Substitutions in an antibody Fv against Mediator subunit 31

The target is Mediator of RNA polymerase II transcription subunit 31 from Kluyveromyces lactis: MSQQASTELTIEEGELPTRFEIELEFVQSLANIPYVTYLLTQLQLWQDPKFKRYLKYLEYWHEPEYAQCIVYPNSLFVLKLLNTLFEGSTVNENGVLEGCEHVPRILQTQGTQWMNEMVERWRE

Starting heavy chain (HC) and light chain (LC), each numbered sequentially: VH: QVQLVQSGAEVKKPGASVKVSCKAFGYISSTDVYHWVRQAPGQGLEWVGWILRHNGGTNYAQKFQGRVTMTRDTSISTAYMELSRLRSDDTAVYYCARKFPPEGDRYYEEYWGQGTMVTVSS VL: DIQMTQSPSSVSASVGDRVTIACRASQSVGSYLNWYQQRPGKAPQLLIYAASTLHSGVPSRFSGSGSGTDFTLTINSLQPEDFATYYCQQTYSPPFTFGGGTKLEIK

Here is the predicted structure of the unmutated complex.
């Protein structure tokens, strides 16, 4: 009566990404402003205290040893911007963040403004 | 718990090379960075370089560039520093220090090996 | 390279005293500044990183302050085990240079 196994995981040893690889991929994805805006608004991460802590934790990617691995340097700018925007927010009695309802809009606006400023610089 | 054990003392002649090992025990992280720091007798601390566990990426202080090679073997959680063309002023204790961010919180842990005395004399 | 200057080079103090040690960087290092304690014959141990954050297990009588170019390590209510040499280190830009050290002696 053995049974069949098999919905065993299709992931085998050596196929799992390391913590380093997962965090590097995520930090670099922050350069994609539409993607981050999706995370914040559609997954409600703008009010999630765990997401705030995770972004704060990822600040170590600014350390030179880790920053050398970043291919998209705007990733670190967006990481810092998000942590700045979450600064001062507090957890309320319902377990969600207050004081950061405007974060998705500001992120989207700042990204657009930054791109426009780069285009103007390229003119001369 | 977390511990770094370095290879034993070495006595070398000028012109030779030395390879010091640093083995990590306890918690091992894919985010590990190994720094090497030396201290000449009676002197202060001097940074030699780093090696990142994940991809072997290195950065060396300019004064050692061309003479130092850092490597690691992830299968045995061991970092190595090799210094070539030794001179008498390379006589020092060589320390490894392991740095990593604990997952989930924003503080670093950093632990040092016991040091390896390298004496270069003719 | 960023030069780190510590002062004083040595200080004599008594148990229970408050001691401050200064570290100055030749250019801004933000808050990328570590403090280390080295007891005679032992490896250095990290006390404080990011200018003011205590490393795990470090007693609260140690504190760090400063940003940019000027930094201070303070030891409140000095204990016998605190007599050691103290080093600052910038971790802003490689090479990660150390200060010259401050030897704290019992008197």
């Amino acid at each position: 009566m053995s049974q069949q196994a098999s919905t065993e995981l299709t992931i085998e040893e050596g196929e799992l990404p390391t913590r380093f690889e997962i965090e590097l991929e995520f930090v670099q994805s922050l350069a994609n402003i539409p993607y981050v805006t999706y995370l914040l608004t559609q997954l409600q991460l703008w009010q999630d205290p765990k997401f705030k802590r995770y972004l704060k934790y990822l600040e170590y990617w600014h350390e030179p040893e880790y920053a050398q691995c970043i291919v998209y340097p705007n990733s670190l700018f967006v990481l810092k911007l998000l942590n700045t925007l979450f600064e001062g927010s507090t957890v309320n009695e319902n377990g969600v963040l207050e004081g950061c309802e405007h974060v998705p809009r500001i992120l989207q606006t700042q990204g657009t403004q930054w791109m426009n400023e780069m285009v103007e610089r390229w003119r001369e | 718990q977390v511990q770094l054990v370095q290879s034993g003392a070495e006595v070398k002649k000028p012109g030779a090379s030395v390879k010091v090992s640093c083995k990590a025990f306890g918690y091992i992280s894919s985010t590990d960075v190994y720094h090497w720091v030396r201290q000449a007798p009676g002197q202060g601390l001097e940074w030699v370089g780093w090696i990142l566990r994940h991809n072997g990426g290195t950065n060396y202080a300019q004064k050692f560039q061309g003479r130092v090679t850092m490597t690691r073997d992830t299968s045995i959680s061991t970092a190595y520093m090799e210094l070539s063309r030794l001179r008498s002023d390379d006589t020092a204790v060589y320390y490894c220090a392991r740095k990593f961010p604990p997952e989930g919180d924003r503080y670093y842990e950093e632990y040092w090996g016991q040091g390896t005395m390298v004496t270069v004399s003719s | 390279d960023i030069q780190m200057t510590q002062s004083p080079s040595s200080v004599s103090a008594s148990v229970g005293d408050r001691v401050t040690i200064a570290c100055r960087a030749s250019q801004s290092v933000g808050s990328y500044l570590n403090w280390y304690q080295q007891r005679p014959g032992k490896a250095p141990q990290l006390l404080i990183y990011a200018a003011s954050t205590l490393h795990s297990g470090v007693p609260s009588r140690f504190s760090g302050s400063g940003s940019g170019t000027d930094f201070t390590l303070t030891i409140n209510s000095l204990q016998p085990e605190d007599f050691a040499t103290y080093y600052c280190q910038q971790t802003y830009s490689p090479p990660f240079t150390f200060g010259g050290g401050t030897k704290l002696e019992i008197k």

All structures and binding outcomes here are computed predictions, not measurements.

1. What happens to binding on changing HC histidine 54 to serine, removing a ring that rests on target Phe20 and Glu21? It is predicted to fall, so the starting design remains the reference. Serine keeps only Phe20, and HC Tyr27 and Ser29 lose hydrogen bonds to target Arg19, which may explain the drop.

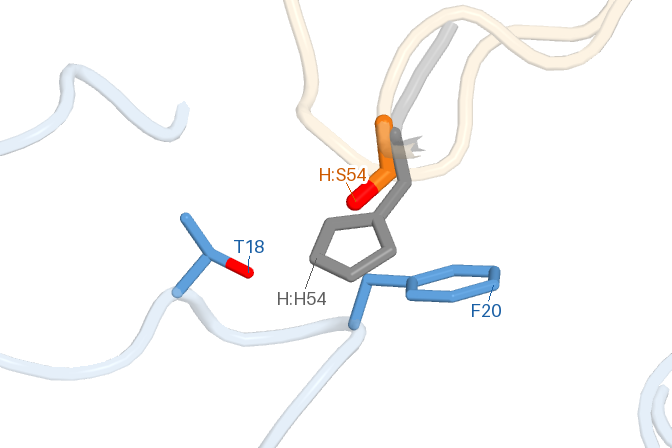
HC histidine 54 to serine, with the old side chain gray, the new one orange, and target Thr18 and Phe20 blue. Dashes in these pictures mark polar contacts in a single prediction; the description keeps to bonds found in a majority of the models.

2. Is binding stronger or weaker when HC histidine 54 to serine accompanies HC glutamate 103 to tyrosine, replacing an acid that touches target Arg19 near like-charged Glu23? Neither; predicted binding is similar, and the reference stays. Serine touches target Phe20 and tyrosine Arg19. New contacts, including a hydrogen bond from HC Tyr27 to target Glu12, may offset the lost Arg19 bonds.

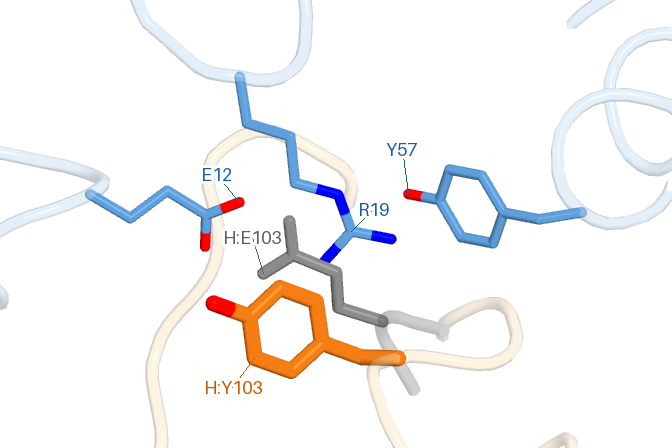
HC glutamate 103 to tyrosine, with target Glu12, Arg19 and Tyr57.

3. Does HC glutamate 103 to tyrosine alone, beside target Arg19, tighten the hold? Seemingly not; the modelled grip loosens. Tyrosine lies against target Arg19 and Tyr57, but HC Tyr27 and Ser29 again lose their Arg19 bonds, perhaps outweighing the relief from repulsion. The two single substitutions' penalties evidently do not add up.

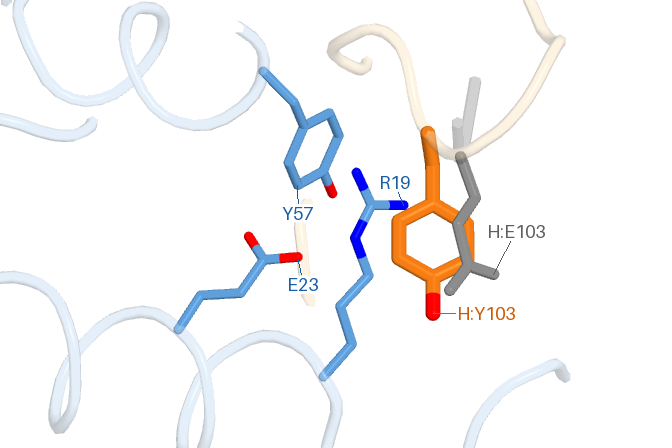
HC glutamate 103 to tyrosine, with target Arg19, Glu23 and Tyr57.

4. HC Leu52 sits against target Phe20 and Tyr66, while HC Phe100 grazes Tyr66. What happens with leucine 52 to threonine plus phenylalanine 100 to leucine? Predicted binding falls sharply. The mutant cannot be placed reliably on the target, so contacts offer no explanation, and neither substitution can be singled out.

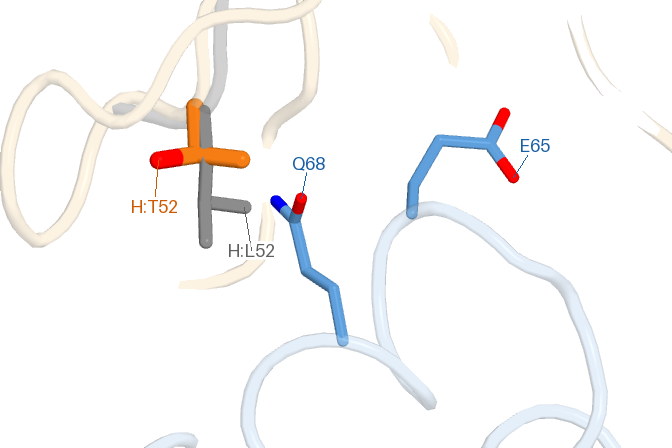
HC leucine 52 to threonine, with target Glu65 and Gln68.

5. Does HC tyrosine 27 to tryptophan, replacing a hydrogen-bond partner of target Arg19, make a stronger or weaker binder? A far weaker one is predicted. Tryptophan only brushes Arg19, which loses hydrogen bonds to HC Ser29 and Pro101 but gains bonds to HC Pro102 and Glu103. The larger ring may disturb this network.

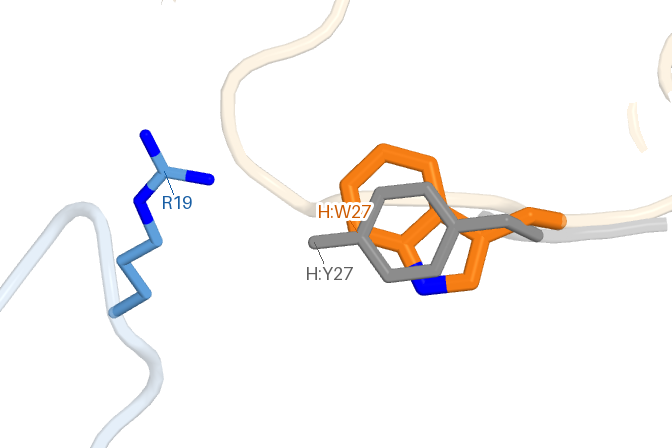
HC tyrosine 27 to tryptophan, with target Arg19.

6. Does HC aspartate 105 to serine, at a position skimming target Tyr57, tighten the hold? The prediction says yes, and this mutant becomes the reference. Serine makes the same faint contact, so contacts do not explain the gain. Shedding a negative charge may suit this glutamate-rich site.

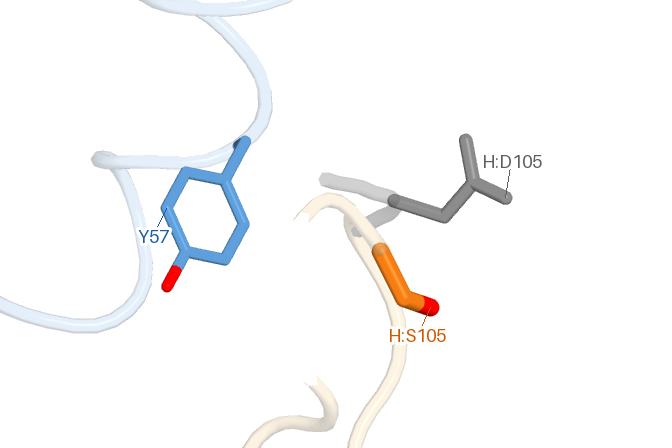
HC aspartate 105 to serine, with target Tyr57.

7. HC Pro101 touches target Tyr60 and hydrogen-bonds through its backbone to Arg19. What does proline 101 to isoleucine do to binding? It is expected to rise, making this the reference. Isoleucine keeps both contacts and adds target Tyr66, suggesting that a branched hydrophobic side chain fits these rings better.

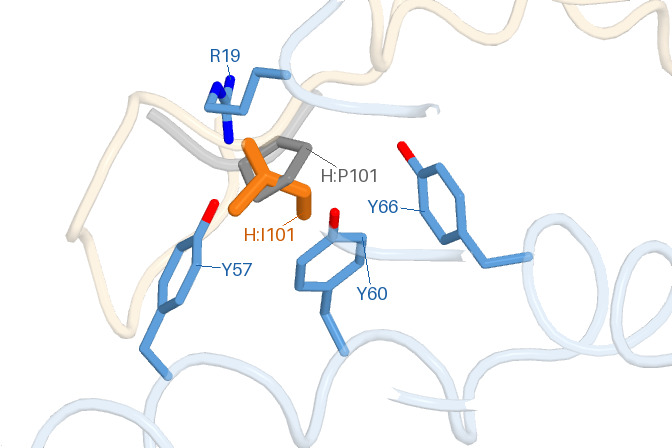
HC proline 101 to isoleucine, with target Arg19, Tyr57, Tyr60 and Tyr66.

8. HC His54 still touches target Phe20 and Glu21, and HC Glu103 touches Arg19. Does histidine 54 to serine plus glutamate 103 to tyrosine strengthen or weaken this reference? Neither, by prediction, and both are dropped. The new residues retain target Phe20 and Arg19, while the binder shifts, apparently trading other Phe20 contacts for the target's N-terminal region.

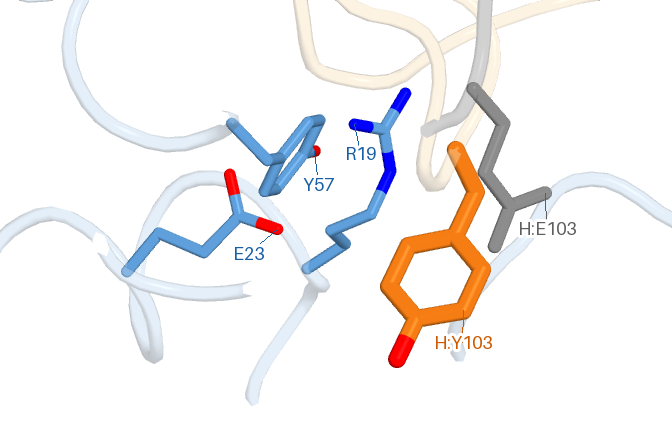
HC glutamate 103 to tyrosine, beside target Arg19, Glu23 and Tyr57.

9. HC His35 presses against target Glu65 and hydrogen-bonds to it. Does histidine 35 to glutamine give a tighter hold? Seemingly not; the computed grip loosens. The hydrogen bond survives, but this position and HC Lys99 both lose packing against Glu65, so the ring's shape probably matters.

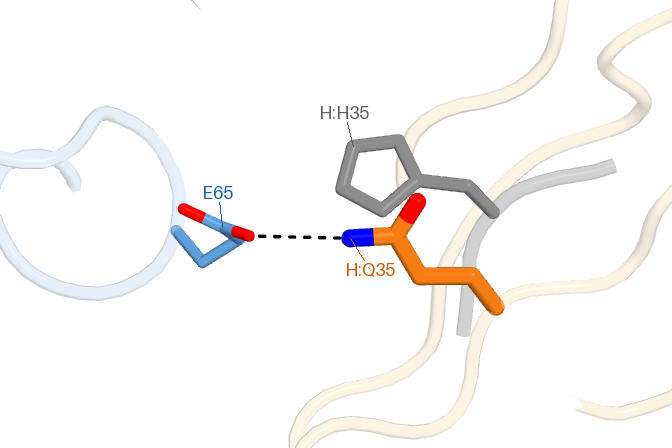
HC histidine 35 to glutamine, with target Glu65.

10. LC Val29 has no lasting target contact, and LC Thr91 grazes target Pro64. What happens with valine 29 to isoleucine plus threonine 91 to arginine? Predicted binding stays put, as does the reference. Isoleucine remains uninvolved, while arginine forms a salt bridge with target Glu65. Other changes, including HC Arg106 leaving target Lys56, may offset that bridge.

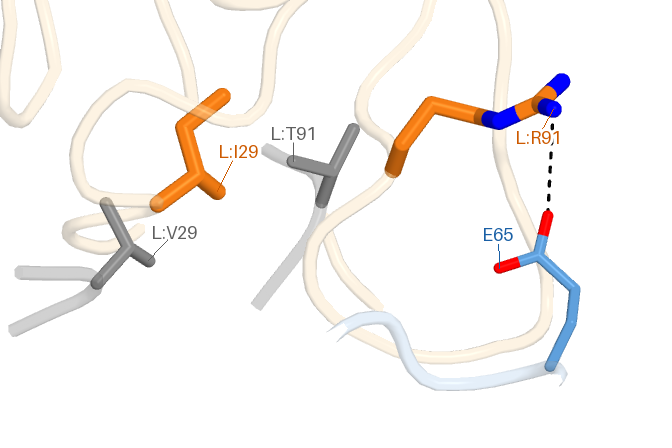
LC threonine 91 to arginine and valine 29 to isoleucine, with target Glu65.

11. HC Arg106 lies against the target's like-charged Lys56, and LC Ser93 makes no consistent contact. Does arginine 106 to valine plus serine 93 to threonine give a stronger or weaker binder? A weaker one is predicted. Valine still touches Lys56, and threonine stays uninvolved. Removing the apparent repulsion is not enough, and neither substitution is tested alone.

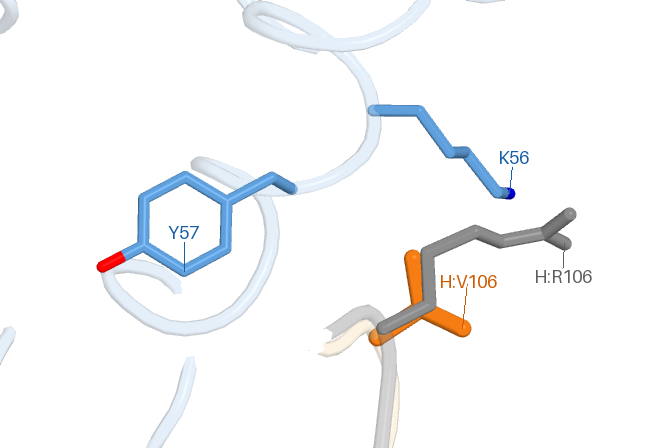
HC arginine 106 to valine, with target Lys56 and Tyr57.

12. Does pairing HC histidine 54 to serine, at target Phe20 and Glu21, with LC threonine 91 to arginine, near target Pro64, tighten the hold? Slightly, by prediction, and this mutant becomes the reference. Serine keeps Phe20, arginine bridges to target Glu65, and HC Thr58 and Asn59 gain hydrogen bonds to target Gln68. These bonds may help, though the credit belongs to the pair.

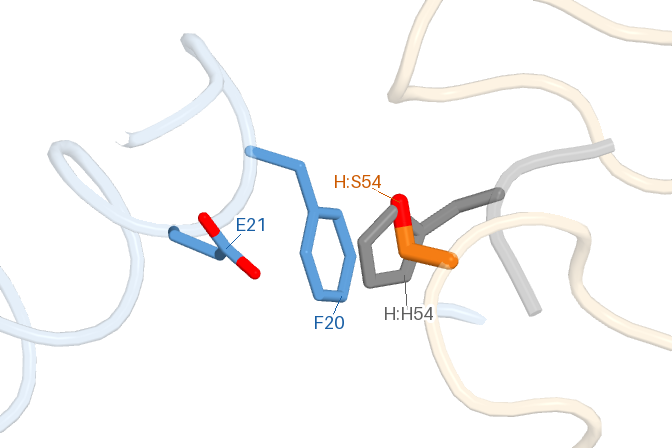
HC histidine 54 to serine, with target Phe20 and Glu21.

13. HC Tyr27 now hydrogen-bonds to target Glu12 and Arg19, and HC Gly57 skims Gln68. What happens with tyrosine 27 to leucine plus glycine 57 to threonine? Modelled binding holds steady, and neither is kept. Leucine meets target Ile11, threonine brushes Gln68 and Cys69, and HC Ser30 bonds to target Glu12, possibly compensating for the lost tyrosine bonds.

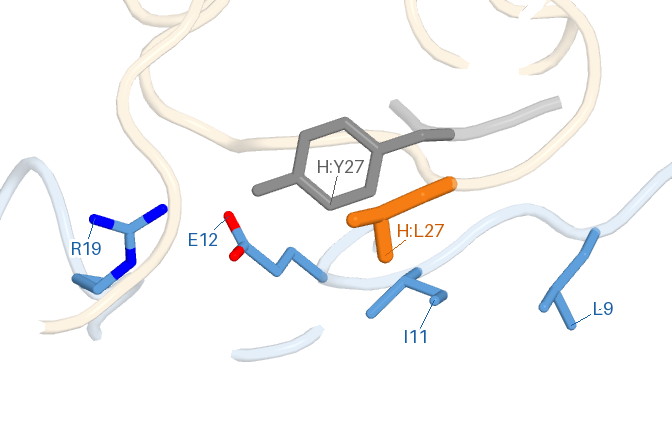
HC tyrosine 27 to leucine, with target Leu9, Ile11, Glu12 and Arg19.

14. HC Ser30 touches target Thr18 and hydrogen-bonds to the Phe20 backbone. Does serine 30 to proline make a stronger or weaker binder? Neither; predicted binding is equivalent, and the reference stays. Proline rests against target Glu12, Glu13, Thr18 and Phe20, apparently exchanging a hydrogen bond for broader packing.

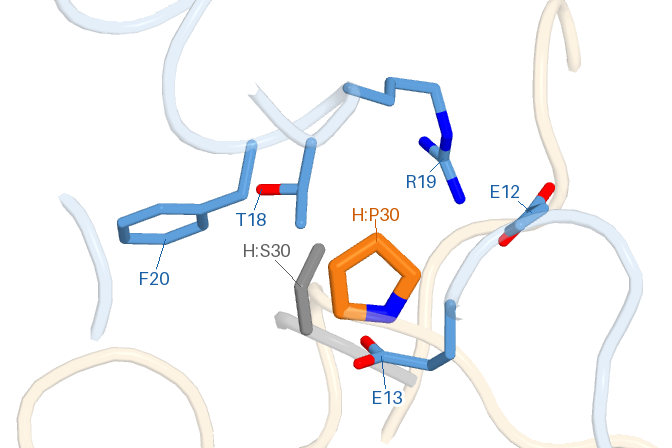
HC serine 30 to proline, with target Glu12, Glu13, Thr18, Arg19 and Phe20.

The best design combines HC histidine 54 to serine, proline 101 to isoleucine and aspartate 105 to serine with LC threonine 91 to arginine. It is predicted to bind far better than the start: VH: QVQLVQSGAEVKKPGASVKVSCKAFGYISSTDVYHWVRQAPGQGLEWVGWILRSNGGTNYAQKFQGRVTMTRDTSISTAYMELSRLRSDDTAVYYCARKFIPEGSRYYEEYWGQGTMVTVSS VL: DIQMTQSPSSVSASVGDRVTIACRASQSVGSYLNWYQQRPGKAPQLLIYAASTLHSGVPSRFSGSGSGTDFTLTINSLQPEDFATYYCQQRYSPPFTFGGGTKLEIK

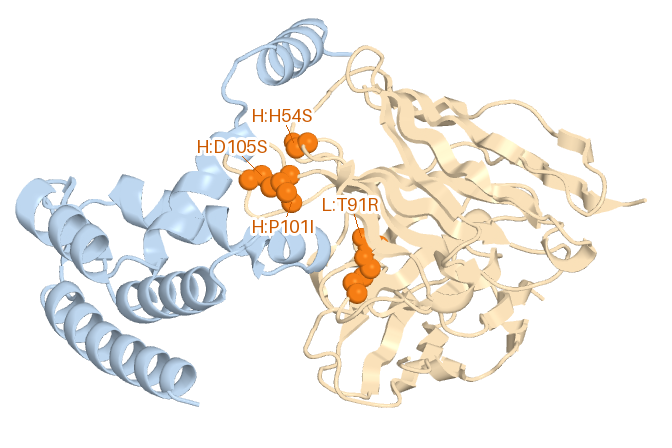
The final complex, with the target pale blue, the binder pale orange and substituted side chains as orange spheres.

The predictions favor hydrophobic side chains, HC Leu52 and Ile101, against the target's aromatic Phe20, Tyr60 and Tyr66, with HC Trp50 and LC Phe96 covering target Pro64. Around target Glu63 and Glu65, they favor positive HC Lys99 and LC Arg91 (a slight gain when paired with HC Ser54), plus the hydrogen-bonding ring of HC His35. HC Tyr27, Ser29 and the Ile101 backbone supply hydrogen bonds to target Arg19, and neutral serine is preferred to aspartate at HC 105.

On the HC, the predictions argue against tryptophan at 27, glutamine at 35, threonine at 52 with leucine at 100, valine at 106 with LC Thr93, and either serine at 54 or tyrosine at 103 as a lone change to the starting design.